The target is a DUF4326 domain-containing protein, with this sequence: MSERVQLRRARGWRKPEHTIIVSRPSRWGNPYPVRVYGRNQALRLYAEHLRQHPHVCSAIREELAGRNLACWCRLDEPCHADLLLCVARGIPLDALLDKPGEDEV

The starting design is a minibinder of 89 residues: GKFEEDREEFLKNMESQAKKDPEFAKMFKEFKEKYEKADKKKFVEAMKEFLKAFEKNEKIEFDDEEYKEDAKDFMEMMIDIMEEELKNQ

This is the structural model for those sequences.
């Protein structure tokens, strides 16, 4: 089952097989940097971008399905890779974004 | 194998970046023409030289202030990964 992988610069760390890096500058990177928008807003903006661009979603299903997705985010943090996994699996993005969280402002 | 998958991933990411910036595209075109099919050791050495050239190129324009650092981190990570793969052969 495909899952998130955390990129690490630790000595001896090896990228697993069948794993694609999805952080910038990858085409799968989130163009809305967390440092500018905050984590919750960066994810909402990326999700809306995906909703507006069905051809991107088609590419995700074609190229990322069955692959682990690697980025720098800690595994216990929300990440744009979660959105990519949802799209690749055919799961609606609303399932991730409509849940209660820290973003009630 | 694993090295060749990682080589392809690196090339695809740099190709995507080349579509965004003409100056980066010039650098990457030269790199690809010379080294795309180089042996593994030569390819990794070329990646290191490409990173140095990238860091020195003041004409490349980035989407935002942090994009250059993100690209640098990616290249360094790929060099580390692929260099480790060489040592295990």
């Amino acid at each position: 089952m495909s899952e998130r992988v955390q990129l690490r610069r630790a000595r001896g760390w090896r990228k697993p097989e069948h794993t694609i890096i999805v952080s910038r500058p990858s085409r799968w990177g989130n163009p809305y940097p967390v440092r500018v928008y905050g984590r919750n807003q960066a994810l909402r903006l990326y999700a809306e971008h995906l909703r507006q661009h069905p051809h991107v979603c088609s590419a995700i299903r074609e190229e990322l399905a069955g692959r682990n997705l690697a980025c720098w985010c800690r595994l216990d943090e929300p990440c744009h890779a979660d959105l990519l996994l949802c799209v690749a699996r055919g799961i609606p993005l609303d399932a991730l974004l409509d849940k209660p969280g820290e973003d009630e402002v | 194998g694993k090295f060749e998958e990682d080589r392809e991933e690196f090339l695809k990411n740099m190709e995507s970046q080349a579509k965004k910036d003409p100056e980066f595209a010039k650098m990457f075109k030269e790199f690809k023409e010379k080294y795309e099919k180089a042996d593994k050791k030569k390819f990794v050495e070329a990646m290191k030289e490409f990173l140095k050239a990238f860091e020195k190129n003041e004409k490349i324009e980035f989407d935002d202030e942090e994009y250059k650092e993100d690209a640098k981190d990616f290249m360094e990570m790929m060099i580390d990964i692929m260099e480790e793969e060489l040592k295990n052969q």

The site is made mostly of loops, where the target's positively charged Arg9, Lys15, Arg24 and Arg35 accompany the nonpolar Leu7, Trp13, Ile21, Pro25 and Trp72. The binder meets it with helix 1, helix 4 and a loop residue, Asp64. All structures and effects on binding here are computed rather than measured. Each variant mutates the binder and is compared with the baseline, the best design up to that point.

What happens with isoleucine in place of Phe74, on helix 4?

Result: The calculation strongly disfavors it. Like the phenylalanine, isoleucine lies against the target's Ile21 and Pro25, and it also reaches Trp72. On helix 1, however, the binder's Lys2 and Asp6 let go of the target's Lys15. The branched side chain may shift how the whole binder sits.

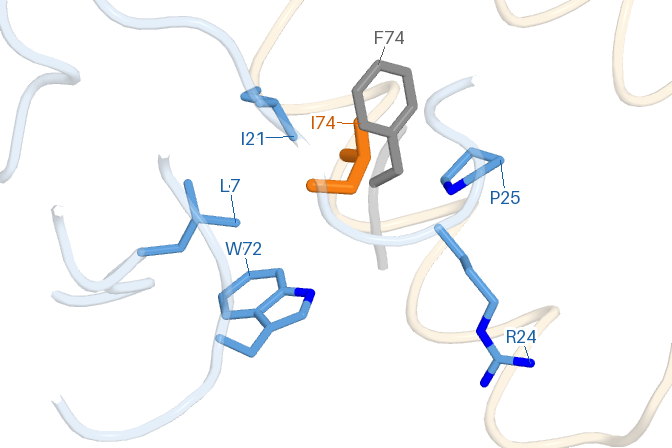
Isoleucine (orange) in place of Phe74 (gray), with target residues in blue, including Ile21, Pro25 and Trp72. Here and below, any dashes link polar atoms that lie close in one sampled model; a bond that most other predictions lack is treated as absent in the text.

How does glutamate in place of Asn88, near the binder's C terminus, fare?

Result: It is predicted to be harmless, but no improvement. Asparagine only grazes the target's Arg14, whereas glutamate rests against it and forms a salt bridge. Such a peripheral ion pair may be worth little in competition with water.

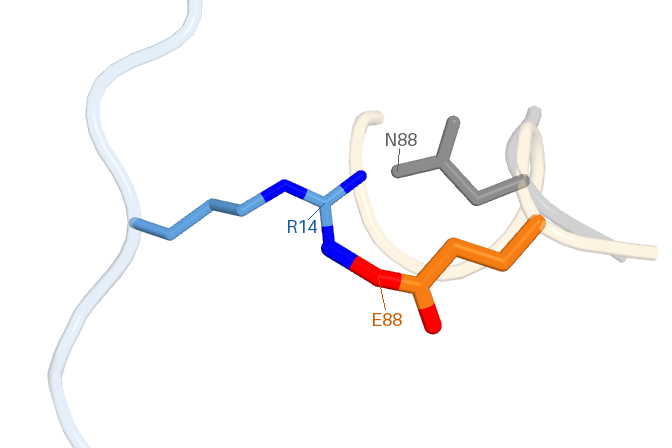
Glutamate in place of Asn88, beside the target's Arg14.

What about leucine in place of Glu9, glutamine in place of Tyr67, tyrosine in place of Asp70 and threonine in place of Glu76, all together?

Result: The variant is far inferior by the score. The original acids, on helices 1 and 4, pair with the target's Lys15, Arg24, Arg35 and Arg9, while the binder's Tyr67 covers the target's Arg24 and Pro25. The mutated binder cannot be placed reliably. Lost charge pairing is a plausible cause, though no single mutation can be blamed.

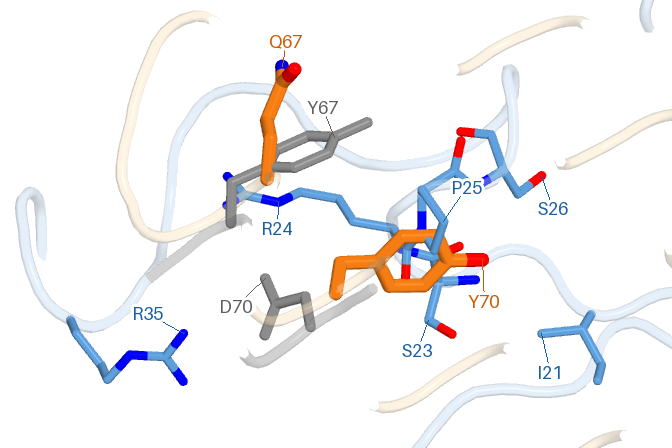
Tyrosine in place of Asp70 and glutamine in place of Tyr67, overlaid on the baseline pose near the target's Arg24, Pro25 and Arg35.

Does glutamate in place of Lys19, on helix 1, make a difference?

Result: The charge reversal is computed to be neutral. Neither side chain keeps a lasting contact with the target. Elsewhere, the target's Arg9 trades the binder's Asp80 for Asp73 as a salt-bridge partner.

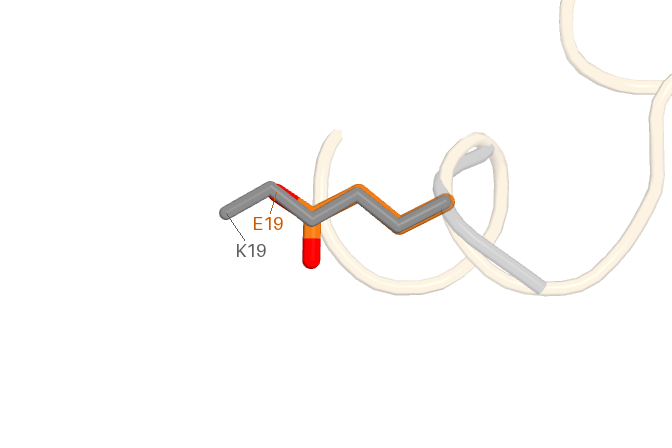
Glutamate in place of Lys19, with no target residue near enough to draw.

What does leucine in place of Asp6, also on helix 1, do?

Result: The variant is level with the baseline by the score. Aspartate forms a salt bridge with the target's Lys15, which leucine merely brushes. A new bridge from the binder's Glu85 to the target's Arg14 may offset the loss.

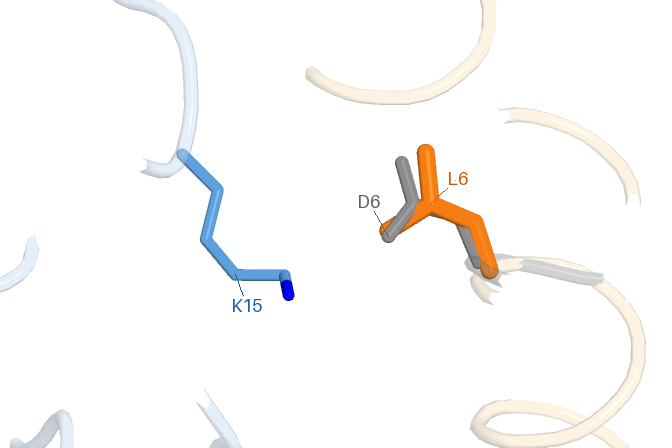
Leucine in place of Asp6, next to the target's Lys15.

How does the loop respond to leucine in place of Asp64?

Result: The mutation is predicted to be harmless. A salt bridge to the target's Arg24 gives way to nonpolar contact with its Pro33. The binder's Tyr67 moves from the target's Pro25 to Pro31 and Pro33, and the binder's Glu66 loses the target's Arg35. Gains and losses appear to cancel.

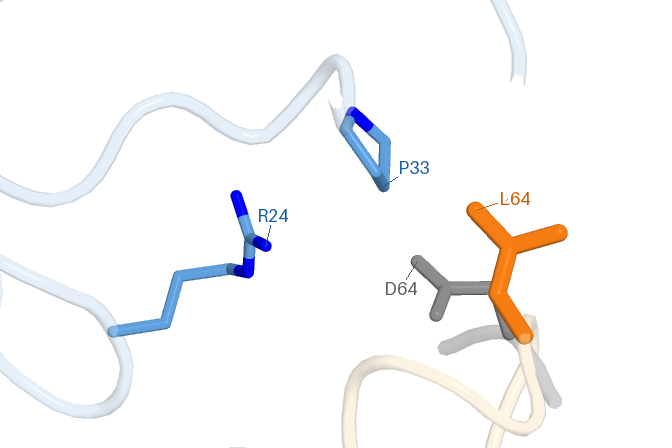
Leucine in place of Asp64, with the target's Arg24 and Pro33.

What if helix 4 carries lysine in place of Glu66, leucine in place of both Asp70 and Phe74, and glutamine in place of Glu76?

Result: This set is computed to be highly unfavorable, and the starting design remains the baseline. It removes acids that pair with the target's Arg35, Arg24 and Arg9, along with the ring on its Ile21 and Pro25. No dependable binding geometry emerges, perhaps because a less negative helix suits these arginines poorly.

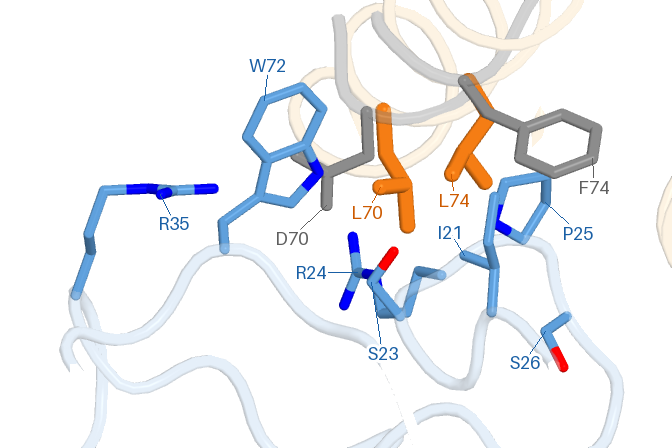
Leucines in place of Phe74 and Asp70, overlaid on the baseline pose near the target's Ile21, Arg24 and Pro25.

What is the effect of valine in place of Ser16, on helix 1?

Result: It is predicted to stabilize the complex, and this variant becomes the baseline. Serine hardly reaches the target's Arg27, while valine nestles against it. Arginine has a hydrocarbon stretch behind its charged tip, which may suit a small nonpolar neighbor. The binder's Asp73 also gains contact with the target's Trp72.

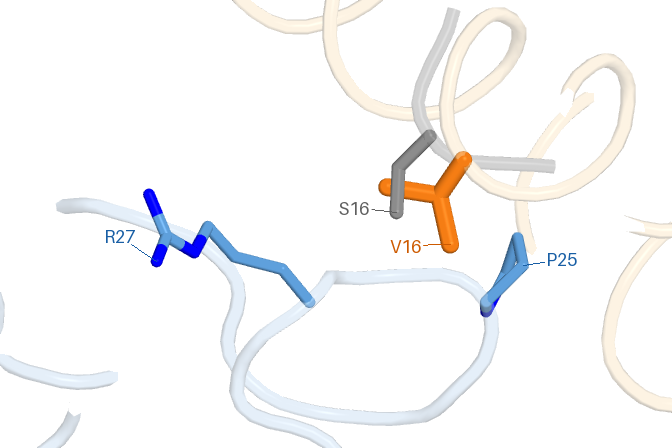
Valine in place of Ser16, near the target's Pro25 and Arg27.

How does glutamine in place of Ile81, on helix 4, compare?

Result: It is inferior by the score. Isoleucine sits against the target's Trp13 and Lys15. Glutamine keeps those contacts, adds Arg14 and hydrogen-bonds to the Lys15 backbone. But the binder's Met77 and Glu84 lose the target's Arg8 and Gly12, respectively, so the new bond may not repay the looser fit in these surroundings.

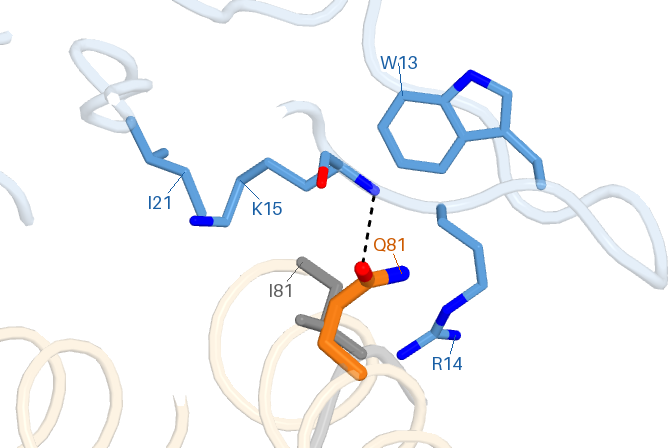
Glutamine in place of Ile81, with the target's Trp13, Arg14 and Lys15.

What comes of combining valine in place of Glu9, threonine in place of Asp70, glycine in place of Ala71 and valine in place of Ile81?

Result: The combination is heavily disfavored by the calculation. The side chains that bridged from positions 9 and 70 to the target's Lys15 and Arg24 are gone, those facing its Pro25 and Trp13 shrink, and the binder's placement becomes uncertain. Glycine may also weaken helix 4, but these effects cannot be separated.

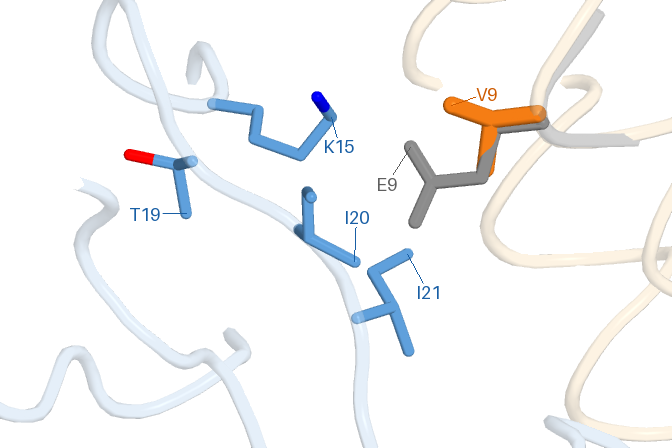
Valine in place of Glu9, overlaid on the baseline pose near the target's Lys15 and Ile21.

What does isoleucine in place of Asp70 do by itself?

Result: It is predicted to destabilize the complex greatly. This helix 4 aspartate lies against the target's Arg24 and pairs with its charge, and with isoleucine no reliable pose is found. The ion pair seems to be an anchor, and its loss could account for the earlier combinations that changed Asp70.

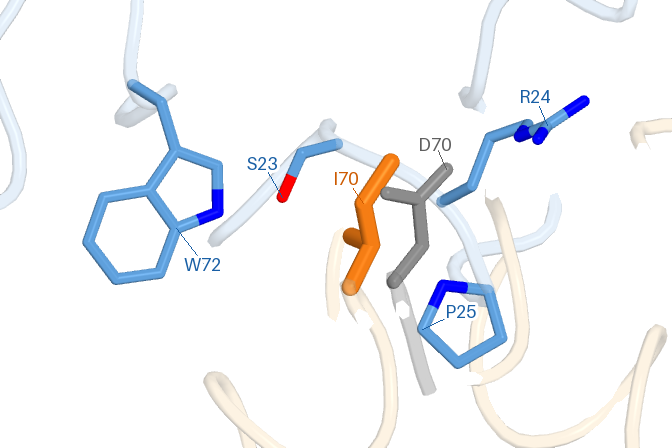
Isoleucine in place of Asp70, overlaid on the baseline pose near the target's Arg24 and Pro25.

How does helix 1 take histidine in place of Asn13?

Result: The mutation is computed to be very unfavorable. Histidine keeps asparagine's contact with the target's Ser26 and adds a hydrogen bond to its Ile21 backbone, while the binder's Glu84 loses the target's Gly12. These contacts do not explain so large a drop.

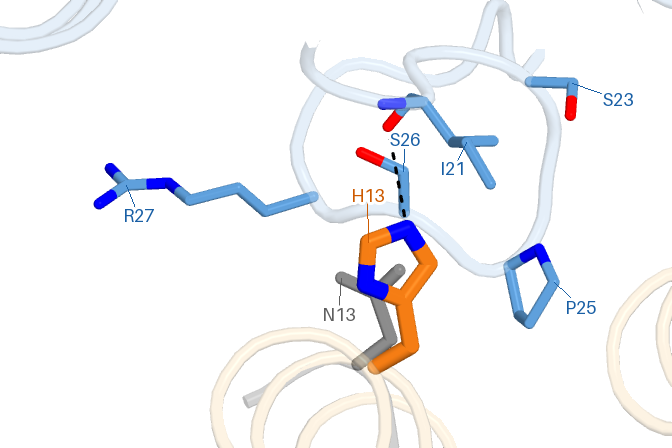
Histidine in place of Asn13, near the target's Ile21 and Ser26.

What happens with glutamine in place of Phe74?

Result: It is predicted to be harmless, though it is not kept. Glutamine gives up the target's Ile21 but stays on Pro25 and hydrogen-bonds to the backbone of Ser23, Arg24 and Pro25. Those bonds may compensate for the missing ring, something the isoleucine side chain could not do.

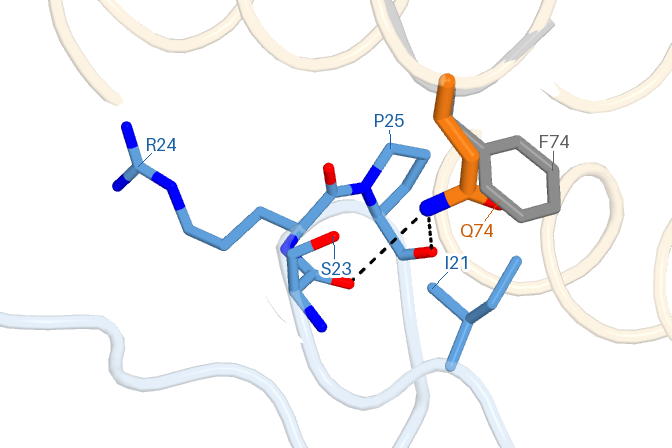
Glutamine in place of Phe74, with the target's Ile21, Ser23, Arg24 and Pro25.

What about leucine in place of Glu66, glutamine in place of Tyr67, and tryptophan in place of both Asp70 and Ala71?

Result: By the score, this variant is far inferior. That stretch of helix 4 normally meets the target's Arg35, Arg24 and Pro25, and with acids removed and bulky rings added, the binder has no clear placement. Crowding may contribute, but losing Asp70 could be enough.

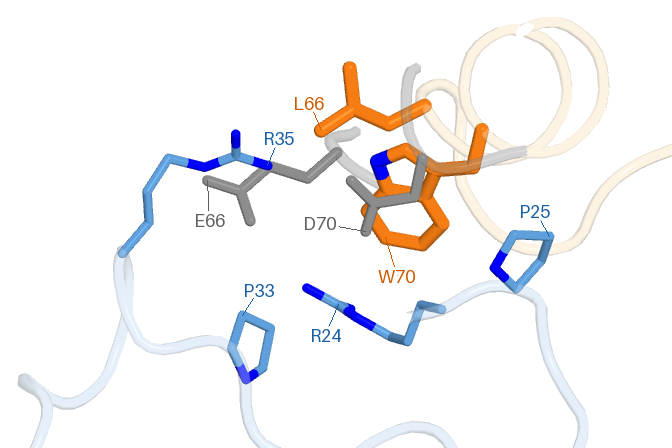
Tryptophan in place of Asp70 and leucine in place of Glu66, near the target's Arg24, Pro33 and Arg35.

Does arginine in place of Lys2, at the start of helix 1, change anything?

Result: The calculation is indifferent, and the baseline stands. Both residues hydrogen-bond to the backbone of the target's Lys15. Arginine adds contact with the target's Glu17 but brings its positive charge close to Arg14, possibly an even trade.

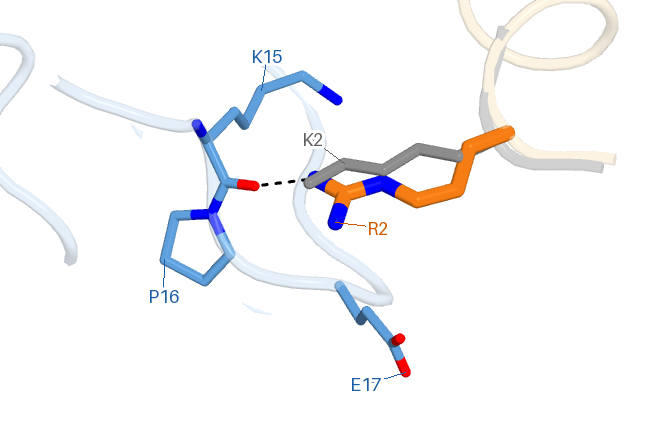
Arginine in place of Lys2, beside the target's Lys15, Pro16 and Glu17.

How does tryptophan in place of Asp6 fare?

Result: It is predicted to be very harmful. The salt bridge to the target's Lys15 is replaced by ring contacts with Trp13, Lys15 and Ile21. Meanwhile the binder's Lys2, Asp73 and Met77 lose the target's Lys15, Trp72 and Arg8, respectively. Since leucine is tolerated here, bulk is a likelier cause than the missing charge.

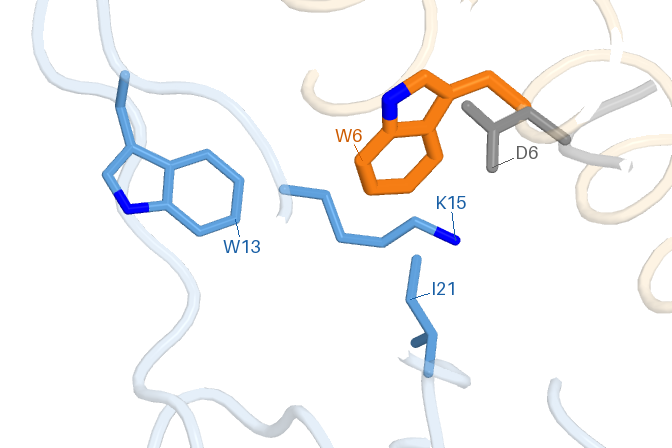
Tryptophan in place of Asp6, with the target's Trp13, Lys15 and Ile21.

What comes of combining arginine in place of Lys2, lysine in place of Asp73, phenylalanine in place of Met77 and glutamine in place of Ile81?

Result: The calculation favors the set, and all four mutations join Val16 in the baseline. On helix 4, Phe77 keeps methionine's contacts with the target's Leu7, Trp13 and Trp72, and exchanges Arg8 and Arg9 for Ile21. Where isoleucine offered only packing, Gln81 hydrogen-bonds to the target's Arg14 and to the backbone of its Trp13 and Lys15.

The binder's Lys73 stays on the target's Trp72, and Arg2 behaves as it does alone. The binder's Asp6 leaves the target's Lys15 for Arg14, which also pairs with the binder's Glu85. Alone, Gln81 is unfavorable and Arg2 neutral, so context seems to matter. Phe77 may fill the nonpolar patch better, but no variant isolates it.

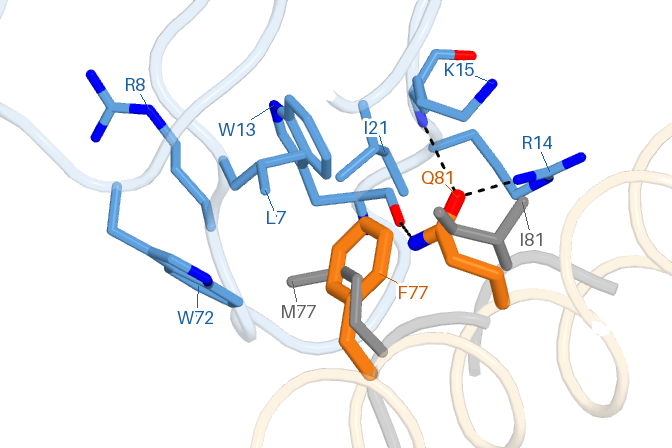
Phenylalanine in place of Met77 and glutamine in place of Ile81, with the target's Leu7, Trp13, Arg14, Lys15, Ile21 and Trp72.

What happens with arginine in place of both Lys12 and Ala71, tryptophan in place of Glu76 and histidine in place of Glu84?

Result: These mutations are computed to be strongly unfavorable together. On helix 1, position 12 loses its faint contact with the target's Glu63. On helix 4, Arg71 presses on the target's Pro25, Trp76 touches its Arg9 without the former salt bridge, and His84 hydrogen-bonds to its Arg14 but leaves Gly12. The binder's Asp6 also loses its bridge to that arginine. Shifting toward positive charge against a basic site may be the cost.

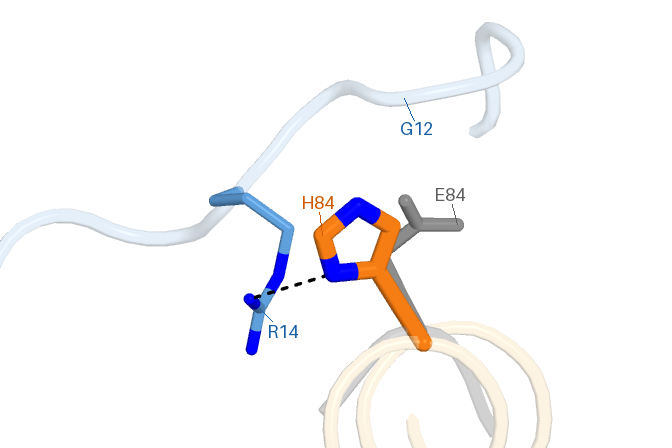
Histidine in place of Glu84, near the target's Gly12 and Arg14.

The best design overall carries Arg2, Val16, Lys73, Phe77 and Gln81. It is far superior to the start by the score, and its interface is predicted with confidence.

Its sequence is: GRFEEDREEFLKNMEVQAKKDPEFAKMFKEFKEKYEKADKKKFVEAMKEFLKAFEKNEKIEFDDEEYKEDAKKFMEFMIDQMEEELKNQ

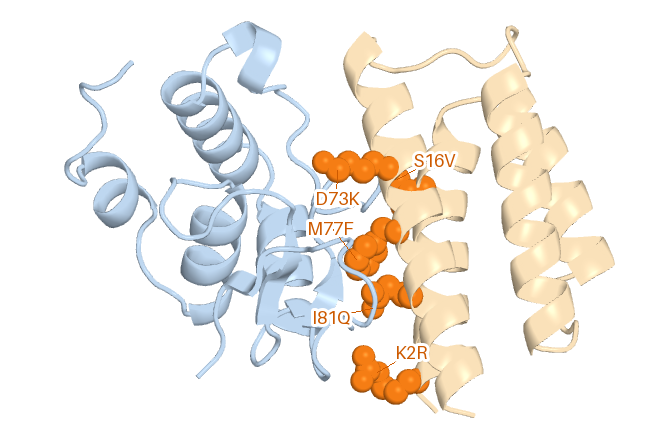
The final complex, with the target in pale blue, the binder in pale orange and side chains that differ from the start as orange spheres.

The predictions favor a binder that sets acids against this target's basic residues and nonpolar side chains against its hydrophobic ones. The clearest requirement is the binder's Asp70, paired with the target's Arg24. In the final model, the binder's Glu9 also pairs with the target's Lys15, Glu66 with Arg35, and Glu76 and Asp80 with Arg9, though none of these acids is tested alone. The charges of Asp6 and Asp64 appear individually dispensable.

At binder position 16, the calculation prefers a small nonpolar valine against the target's Arg27. Position 74 accepts either a ring over the target's Ile21 and Pro25 or a glutamine that bonds to the nearby backbone. Phe77 in the nonpolar patch and Gln81 along the target's Trp13 to Lys15 loop are supported only as part of their combination.

The changes to avoid, by these predictions, are giving up Asp70, stripping several interface acids at once, and putting isoleucine at 74, histidine at 13, tryptophan at 6 or glutamine alone at 81, even though those last four each add local contacts.